A nanobody against the bacterial ribosomal protein uL18: a case study in molecular recognition

The target is the large ribosomal subunit protein uL18 from Bacteria; the sequence shown may be a single domain of it.

Target sequence: MNDKKQSRLRRARKARSSMRRKGVSRLCVFRTPRHIYAQIIQPTEAGDRVVASASTLDESLRGQGATGNAQAAERVGTLLAERGKQAGVTQVAFDRSGFKYHGRVKALADAARAGGLEF

Starting nanobody, with residues in both chains numbered sequentially as shown: DVQLVESGGGLVQPGGSLRLSCAYSGSFDSLLRVDWYRQAPGKERELVAGIAAYSTNYADSTNYADSVKGRFTISRDSAKNTVYLQMNSLKPEDTAVYYCNAAVVIGGEAYEYWGQGTQVTVSS

Predicted complex (target, then binder):
């Protein structure tokens, strides 16, 4: 049985429960080998709502080189911050979904913070 | 498992219209985005149009390749778990196999899935 998967899921559930209790929007990062995706999710009584998103598949980010590296993640973070502010959300809690804070995830988060998101 | 099924392809005359459907099913936490790609004979697969998950406005975030802007419209019906590609003013250059690609979250991780493709042929 995969203890790493169970531990990751447990960590993710605990973090999500805390953020829901506070009513704060979340910055969530997801990745595949080729692409990185980010969302700002706002909790509501009807469930979670995605209020902003960005990824290496966005038109404004296409053609700017490789999509699976830290530089690409930086561009996604910058774009997400712009869209989050346009949606009226600047304060977020960072939800790593149990992944370690390094590499592409860190690059995205640093760029999002530099772009004006507070976390 | 997530499954994607394309439909709506066929033979059409230049200037005609087709609507492609990508029906998605399976267990997943959230849908991140759906993209339509196409591959013409002897060419590499290229992005045609994409739709990202819900934003704060009334419509999802969409994007288009320059070659289809103004002619193609991507949309989705979440009640039917289907993404549509409305293709108007079709040209012979639009002839290709069209594929849908979905990025979804399962257990906190993102995964990409591909459909089998649907043929679109534009000729007199």
């Amino acid at each position: 049985m995969n203890d790493k998967k169970q531990s990751r899921l447990r960590r993710a559930r605990k973090a999500r429960s805390s953020m829901r209790r506070k009513g704060v929007s979340r910055l969530c990062v997801f990745r595949t080998p080729r692409h990185i995706y980010a969302q700002i999710i706002q909790p509501t009584e009807a469930g979670d709502r995605v209020v902003a998103s960005a990824s290496t598949l966005d038109e404004s980010l296409r053609g700017q080189g490789a999509t699976g590296n830290a530089q690409a993640a930086e561009r996604v973070g910058t774009l997400l911050a712009e869209r989050g502010k346009q949606a009226g959300v600047t304060q977020v809690a960072f939800d790593r979904s149990g992944f370690k804070y390094h590499g592409r995830v860190k690059a995205l988060a640093d760029a999002a913070r530099a772009g004006g998101l507070e976390f | 498992d997530v499954q994607l099924v394309e439909s709506g392809g066929g033979l059409v005359q230049p200037g005609g219209s087709l609507r492609l459907s990508c029906a998605y099913s399976g267990s997943f936490d959230s849908l991140l985005r759906v993209d339509w790609y196409r591959q013409a004979p002897g060419k590499e697969r290229e992005l045609v149009a994409g739709i990202a998950a819900y934003s704060t406005n009334y419509a999802d975030s969409t994007n288009y390749a320059d070659s289809v802007k103004g002619r193609f419209t991507i949309s989705r019906d979440s009640a039917k778990n289907t993404v549509y590609l409305q293709m108007n003013s079709l040209k012979p250059e639009d002839t290709a196999v069209y594929y849908c690609n979905a990025a979804v979250v399962i257990g906190g991780e993102a995964y990409e899935y591909w459909g089998q493709g649907t043929q679109v042929t534009v000729s007199s």

All structures and binding outcomes described here were computed, not measured.

1. The first design carried the edit Y54F, in the nanobody's second binding loop (CDR2). It ranked level with the starting design in silico, so the starting design remained the best design so far. Tyr54 had rested against the target's Val50, on a strand. Phe54 kept that contact and also lay against the target's Ser53. The two side chains differ only by a hydroxyl group, and no hydrogen bond from Tyr54 to the target had been modelled. The likely inference is that the hydroxyl contributed little here, and that the aromatic ring accounted for most of what this side chain did.

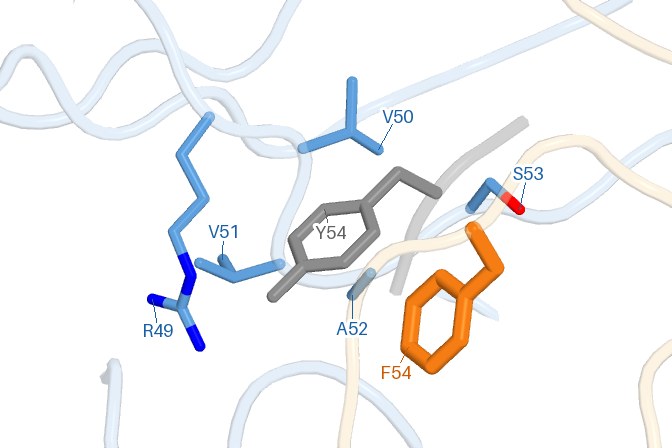
Y54F in close-up, with the old side chain in gray, the new one in orange and the target's Arg49, Val50, Val51, Ala52 and Ser53 in blue. The close-ups each come from a single predicted structure, whose polar contacts are dashed; the description keeps to bonds found in a majority of the models.

2. The next design carried A53T, one position earlier in CDR2. It underperformed the best design so far in silico, and the starting design was kept. Ala53 had made only slight contact with the target's Gln39, a polar residue on a strand. For Thr53 the model gave no placement that could be trusted, so its contacts cannot be read. Threonine is larger than alanine and brings a hydroxyl group. One possible reason for the lower rank is that the extra bulk was hard to accommodate, but the contacts do not show this directly.

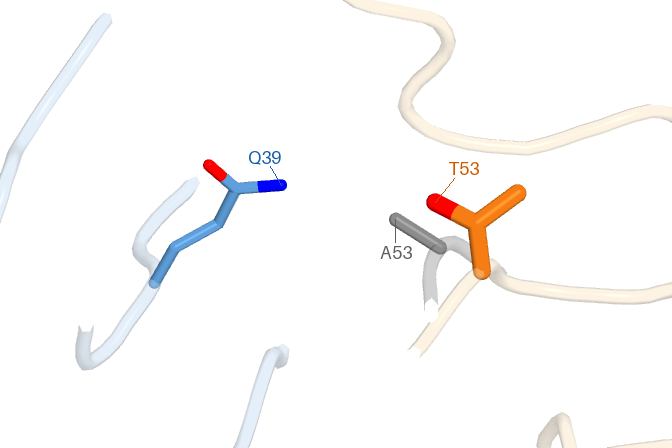
A53T in close-up, with the target's Gln39.

3. V105I was an edit in the third binding loop (CDR3), and it was predicted to destabilize the complex strongly. The starting design again stayed in place. Val105 had sat against the aromatic ring of the target's Phe30, a hydrophobic pairing on the strand surface. Isoleucine is just as hydrophobic and only one carbon larger, yet the model could not place it reliably. Since the polarity hardly changed, size is the more likely cause: the space beside Phe30 may be too tight for the additional carbon.

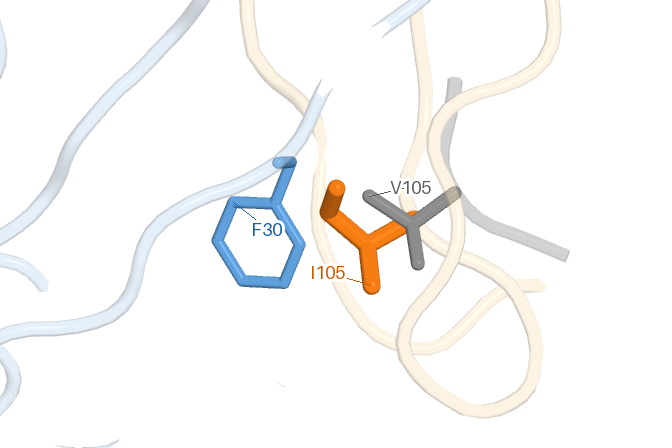
V105I in close-up, with the target's Phe30.

4. A103P, also in CDR3, outperformed the starting design in silico and became the best design so far. Ala103 and Pro103 both made nonpolar contact with the target's Tyr37, so the partner did not change. Elsewhere, the nanobody's Ser61 gained a hydrogen bond to the target's Asp58, and its Glu112 gained a salt bridge with the target's Arg34. The nanobody's Asp66 no longer sat close to the target's Glu59, which removed a pairing of like charges. Proline offers more nonpolar surface than alanine and is more rigid, which may suit an aromatic neighbor, though the changes elsewhere could have contributed as much.

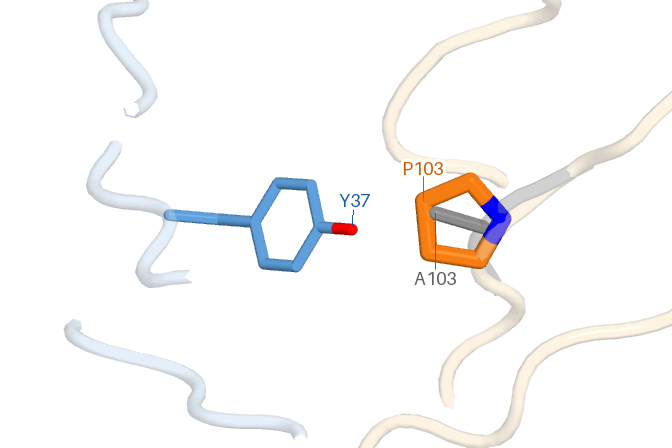
A103P in close-up, with the target's Tyr37.

5. Three edits were then made together: R33K in CDR1, Y58H in CDR2 and P103Q in CDR3. The design ranked far lower in silico than the best design so far, which therefore kept Arg33, Tyr58 and Pro103. Before the change, Arg33 had lain against the target's Tyr37 and Leu57. Tyr58 had hydrogen-bonded to the target's Arg49 and to the backbone of its Ala87, with further contact to Val51 and Ala87, and Pro103 had covered Tyr37. None of the three replacements could be placed with confidence. Three established contact points were disturbed at once, so the large predicted loss cannot be assigned to any one of them.

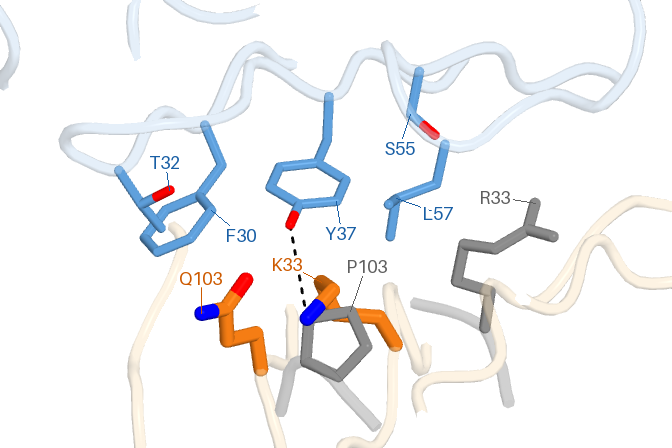
R33K and P103Q in close-up, with the target's Phe30, Thr32, Tyr37, Ser55 and Leu57.

6. S30R, in CDR1, was predicted to stabilize the complex, and the design carrying it became the best so far. Ser30 had made no lasting contact with the target. Arg30 hydrogen-bonded to the target's Gln39 and laid its side chain along the target's Ile41. It also came close to the target's Arg26, a pairing of like charges that should be unfavorable. The long arginine side chain can offer both a polar end and a nonpolar stretch, and the gain from these two contacts probably outweighed the repulsion.

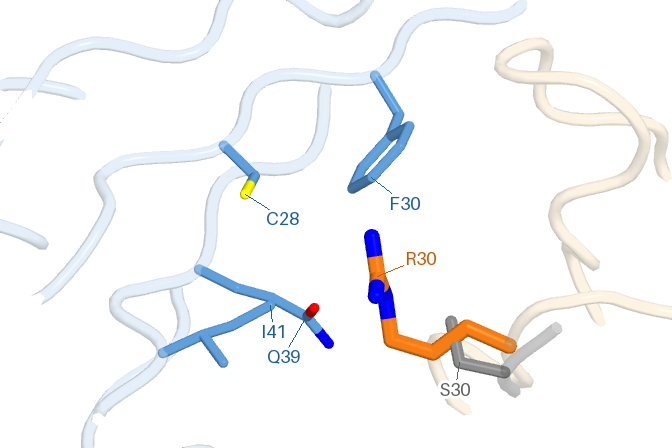
S30R in close-up, with the target's Cys28, Phe30, Gln39 and Ile41.

7. A110G, in CDR3, ranked lower in silico than the best design so far, which kept Ala110. That alanine had made light contact with the target's Phe30, Arg31 and Thr32. Gly110 retained only a light touch on Phe30. Three nearby contacts also disappeared: Glu109 against the target's Arg8, the hydrogen bond from Tyr111 to Lys5, and the one from Glu112 to Thr32. Glycine removes a methyl group and makes the chain more flexible. A less settled loop would be consistent with losses at neighboring residues, though this remains an inference.

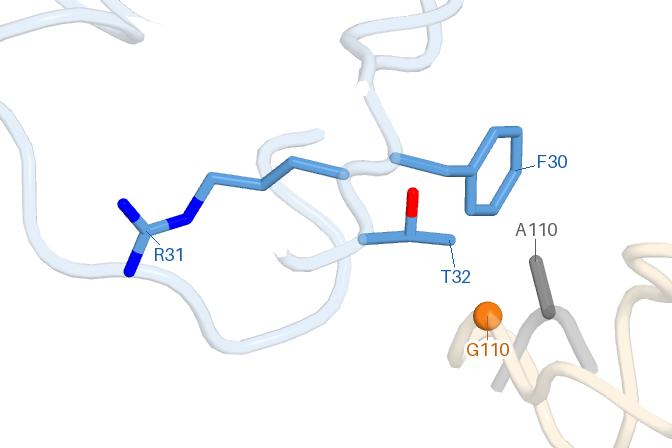
A110G in close-up, with the target's Phe30, Arg31 and Thr32.

8. The next design combined R30L in CDR1 with V105W and G108I in CDR3. It was predicted to be far weaker than the best design so far, which was carried on unchanged. Arg30 had been making its hydrogen bond to the target's Gln39 and its contact with Ile41, while Val105 sat against Phe30. Gly108 had only brushed the target's Leu9, Phe30, Ser97 and Phe99. None of the three new side chains had a reliable modelled position. Both CDR3 edits added considerable bulk, and R30L removed a charged, hydrogen-bonding group. Any of these changes could have been costly, and the combination does not separate them.

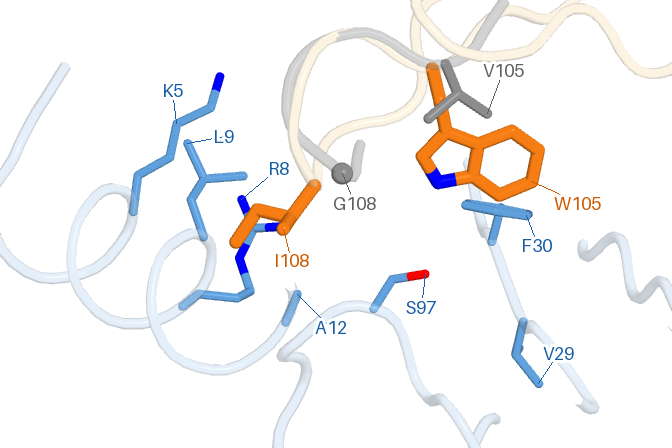
G108I and V105W in close-up, with the variant laid onto the earlier design's pose and the target's Lys5, Arg8, Leu9, Ala12, Val29, Phe30 and Ser97 drawn.

9. R30E reversed the charge at position 30 in CDR1. It ranked far lower in silico, and Arg30 stayed in the best design so far. Glu30 kept a hydrogen bond to the target's Gln39 but lost the contact with Ile41. The whole nanobody also settled differently on the target, and Tyr111 exchanged its hydrogen bond to the target's Lys5 for one to Arg8. A negative charge might have been expected to suit the nearby Arg26, yet no salt bridge was modelled. Glutamate is shorter than arginine and has less nonpolar length to offer Ile41, which may explain part of the loss.

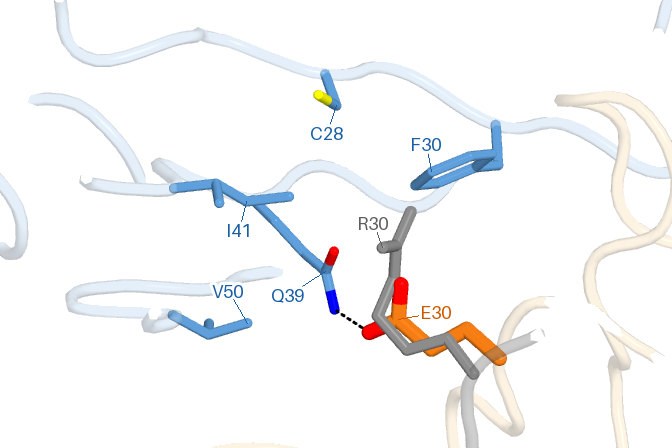
R30E in close-up, with the target's Cys28, Phe30, Gln39, Ile41 and Val50.

10. L32F, in CDR1, was predicted to destabilize the complex by a wide margin, so Leu32 was retained in the best design so far. Leu32 had nestled against two aromatic residues of the target, Phe30 and Tyr37. Phenylalanine is also hydrophobic and might seem a natural partner for them, but the model found no dependable position for it. Its ring is larger and stiffer than the leucine side chain. The probable lesson is one of fit rather than polarity, with the space here better filled by a branched aliphatic group.

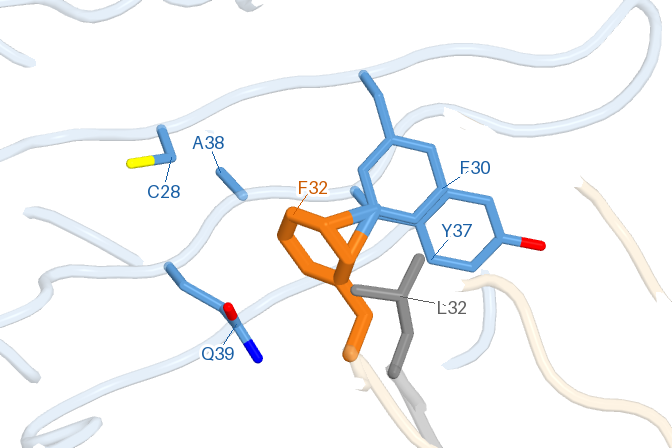
L32F in close-up, with the target's Cys28, Phe30, Tyr37, Ala38 and Gln39.

11. Three CDR3 edits came together: P103A, G107N and G108N. The design ranked about level in silico with the best design so far, which was left as it was. Ala103 still contacted the target's Tyr37, as Pro103 had. At position 107, glycine and asparagine alike only grazed the target's Leu9. Asn108 formed a hydrogen bond to the target's Ser97, where Gly108 had made only light contacts, and Glu112 gained a hydrogen bond to Tyr37. The new polar contacts brought no net predicted gain. Small benefits and costs may have canceled, but the combination cannot show which edit did what.

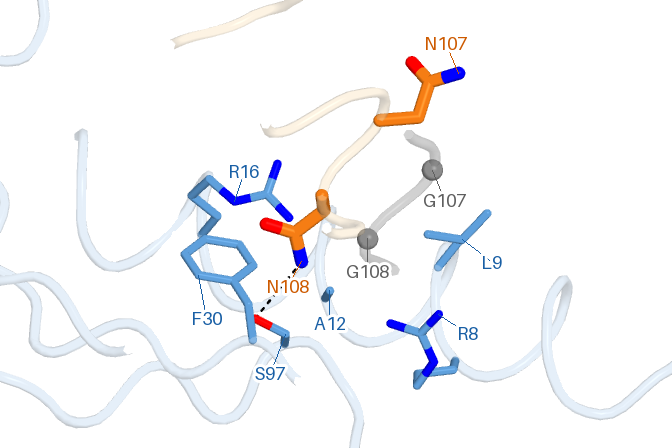
G108N and G107N in close-up, with the target's Arg8, Leu9, Ala12, Arg16, Phe30 and Ser97.

12. P103G, a single edit in CDR3, ranked far lower in silico, and the best design so far kept Pro103. The proline had covered the target's Tyr37; Gly103 made no lasting contact with the target at all. The hydrogen bond from the nanobody's Glu112 to the target's Thr32 was lost as well. Glycine has no side chain to set against an aromatic ring, and it leaves the loop freer to move. The loss of nonpolar cover over Tyr37 is the simplest explanation.

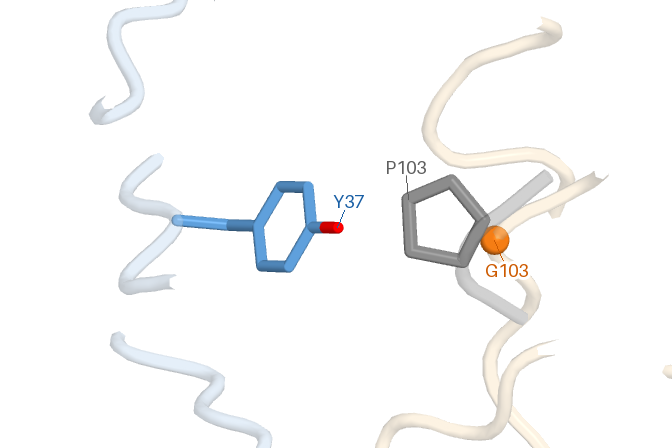
P103G in close-up, with the target's Tyr37.

13. Y54G and T56G were made together in CDR2. The design outperformed its predecessor in silico and became the best design so far. Tyr54 had been resting against the target's Ser53, and Thr56 had made no lasting contact. In their place, the backbone of Gly54 hydrogen-bonded to the backbone of Ser53, and that of Gly56 to the backbone of the target's Ala87. Between the loop's other contacts, Ala53 now lay against Val50, and its backbone hydrogen-bonded to Ser53. Without bulky side chains, the loop could probably come closer to the target, exchanging side-chain contact for backbone hydrogen bonds. The two edits were not tested apart.

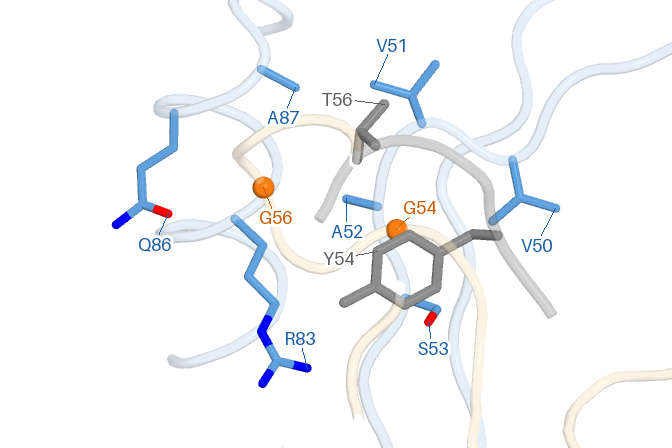
Y54G and T56G in close-up, with the old binder laid onto the new pose and the target's Val50, Val51, Ala52, Ser53, Arg83, Gln86 and Ala87 drawn.

14. G108N was tried alone in CDR3. It underperformed in silico, so Gly108 remained in the best design so far. The glycine had only skimmed the target's Arg16, Phe30 and Ser97. Asn108 appeared to do more: it lay against Ala12 and Ser97, and its side chain hydrogen-bonded to the backbone of Ser97. In CDR2, however, the backbone hydrogen bond between Gly56 and the target's Ala87 was gone. That loss may have counted against the design, but the contacts as a whole do not clearly account for the lower rank.

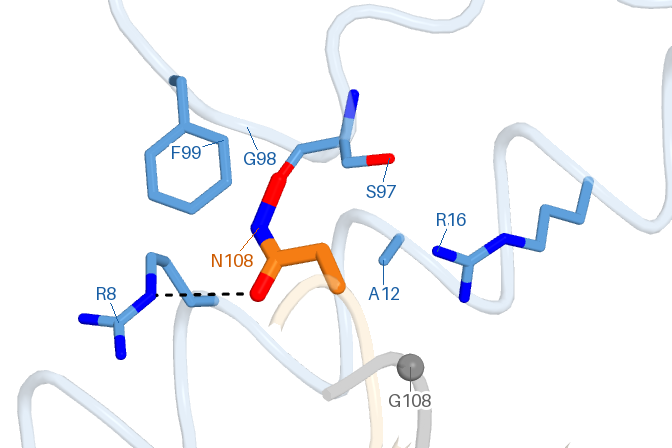
G108N in close-up, with the target's Arg8, Ala12, Arg16, Ser97, Gly98 and Phe99.

15. S55P placed a proline between the two CDR2 glycines. The design was predicted to be much weaker, and the best design so far kept Ser55. That serine had made only slight contact with the target's Arg83 and Gln86, while Pro55 lay more fully against Arg83. On either side, though, the backbone hydrogen bonds were lost, both from Gly54 to the target's Ser53 and from Gly56 to its Ala87. Proline restricts the backbone, so it probably kept the loop from the shape those bonds required. One better side-chain contact did not make up for them.

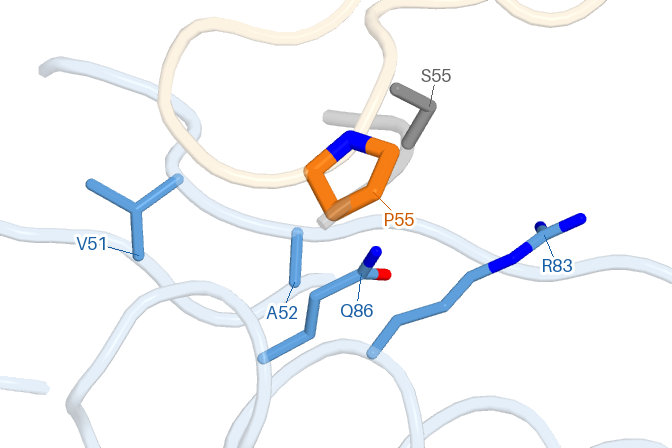
S55P in close-up, with the target's Val51, Ala52, Arg83 and Gln86.

16. R33G, in CDR1, ranked far lower in silico, and Arg33 was retained in the best design so far. Arg33 had lain across the target's Tyr37 and Leu57, whereas Gly33 reached neither. The nanobody moved to a different position on the target, and contacts well away from the edit went with it: Leu47 against the target's Arg62, Ala53 against Val50, and the backbone hydrogen bond from Ala53 to Ser53. Removing so large a side chain left nothing to fill its place, which suggests that Arg33 helps hold the nanobody in position.

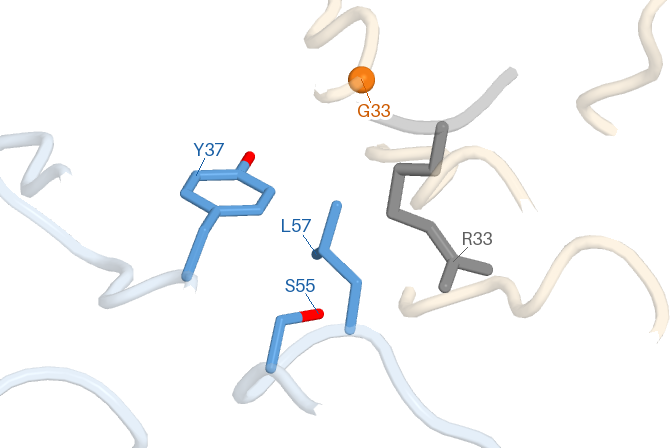
R33G in close-up, with the target's Tyr37, Ser55 and Leu57.

17. G107T, in CDR3, made no appreciable difference to the predicted ranking, and the best design so far stood unchanged with Gly107. Both glycine and threonine made only faint contact with the target's Leu9 and Arg16. Threonine is larger and carries a hydroxyl group, but neither feature found a firm partner. The position probably lies at the margin of the interface, where a modest side chain is tolerated without being put to use.

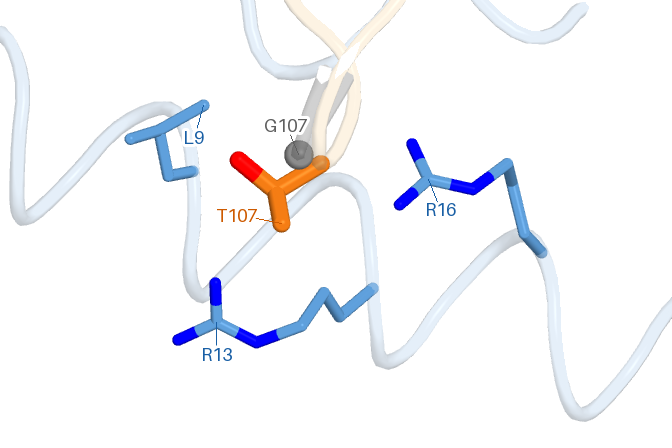
G107T in close-up, with the target's Leu9, Arg13 and Arg16.

18. S55G in CDR2 was combined with G108N and Y111T in CDR3. The design ranked higher in silico than the best design so far and replaced it. The backbone of Gly55 hydrogen-bonded to the target's Arg83, which Ser55 had only lightly touched. Asn108 lay against Ser97. Thr111 made no lasting contact, so the hydrogen bond from Tyr111 to Lys5 was given up, as was the one between Gly56 and Ala87. In return, Tyr58 gained contact with Ala87, and the side chain of Asn63 hydrogen-bonded to the backbone of the target's Leu57. G108N alone had ranked lower on this same background, so the gain depended on the other edits or on the combination, and which of these mattered is unresolved.

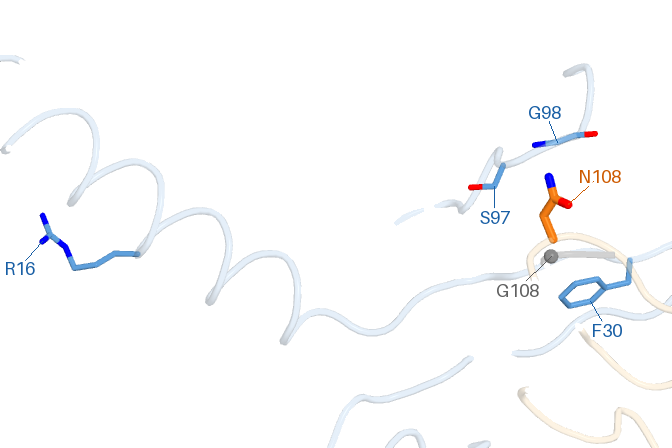
G108N in close-up, with the target's Arg16, Phe30, Ser97 and Gly98.

This last design was the best overall, and it ranked far higher in silico than the starting nanobody. It carries S30R, Y54G, S55G, T56G, A103P, G108N and Y111T.

Final nanobody sequence: DVQLVESGGGLVQPGGSLRLSCAYSGSFDRLLRVDWYRQAPGKERELVAGIAAGGGNYADSTNYADSVKGRFTISRDSAKNTVYLQMNSLKPEDTAVYYCNAPVVIGNEATEYWGQGTQVTVSS

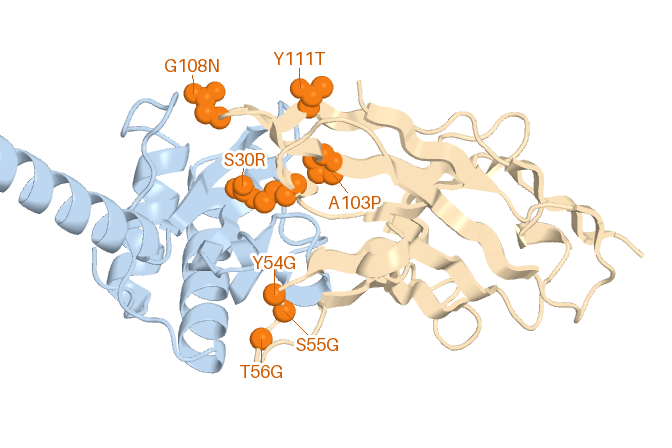
The whole final complex, with the target in pale blue, the binder in pale orange and the side chains that differ from the start as orange spheres.

What this target wants from a binder

The predictions favor a nanobody that fits closely against the target's strands. At the center, Phe30 and Tyr37 call for compact nonpolar side chains. Leu32 and Val105 fill that role, and even the modest enlargements L32F and V105I were predicted to be very costly. Position 103 needs some nonpolar cover for Tyr37: proline outranked alanine in the starting design, alanine was tolerated within a triple edit, and glycine ranked far lower. At position 110, alanine was favored over glycine.

Two arginines in CDR1 appear important. Arg33 lies against Tyr37 and Leu57, and glycine could not replace it. Arg30 joins a hydrogen bond to Gln39 with contact along Ile41; both serine and glutamate ranked lower there.

CDR2 is best kept small and adaptable where it meets Ser53, Arg83 and Ala87. Glycines at 54 and 56 helped as a pair, and Gly55 was part of a favorable trio, whereas proline at 55 was strongly disfavored. Threonine at 53 also ranked lower, though it was tested before the glycines were in place.

Some positions offer less firm guidance. Position 107 tolerated threonine with no gain, and the value of Asn108 depended on its companions. Tyr58, which hydrogen-bonds to the backbone of Ala87, was changed only in a combination, and Lys69, which forms a salt bridge with Glu59, was never varied. Keeping both is reasonable but untested.

What the predictions advise against is added bulk beside Phe30 and Tyr37, glycine where a side chain covers the target, negative charge at position 30, and a rigid residue in the middle of CDR2.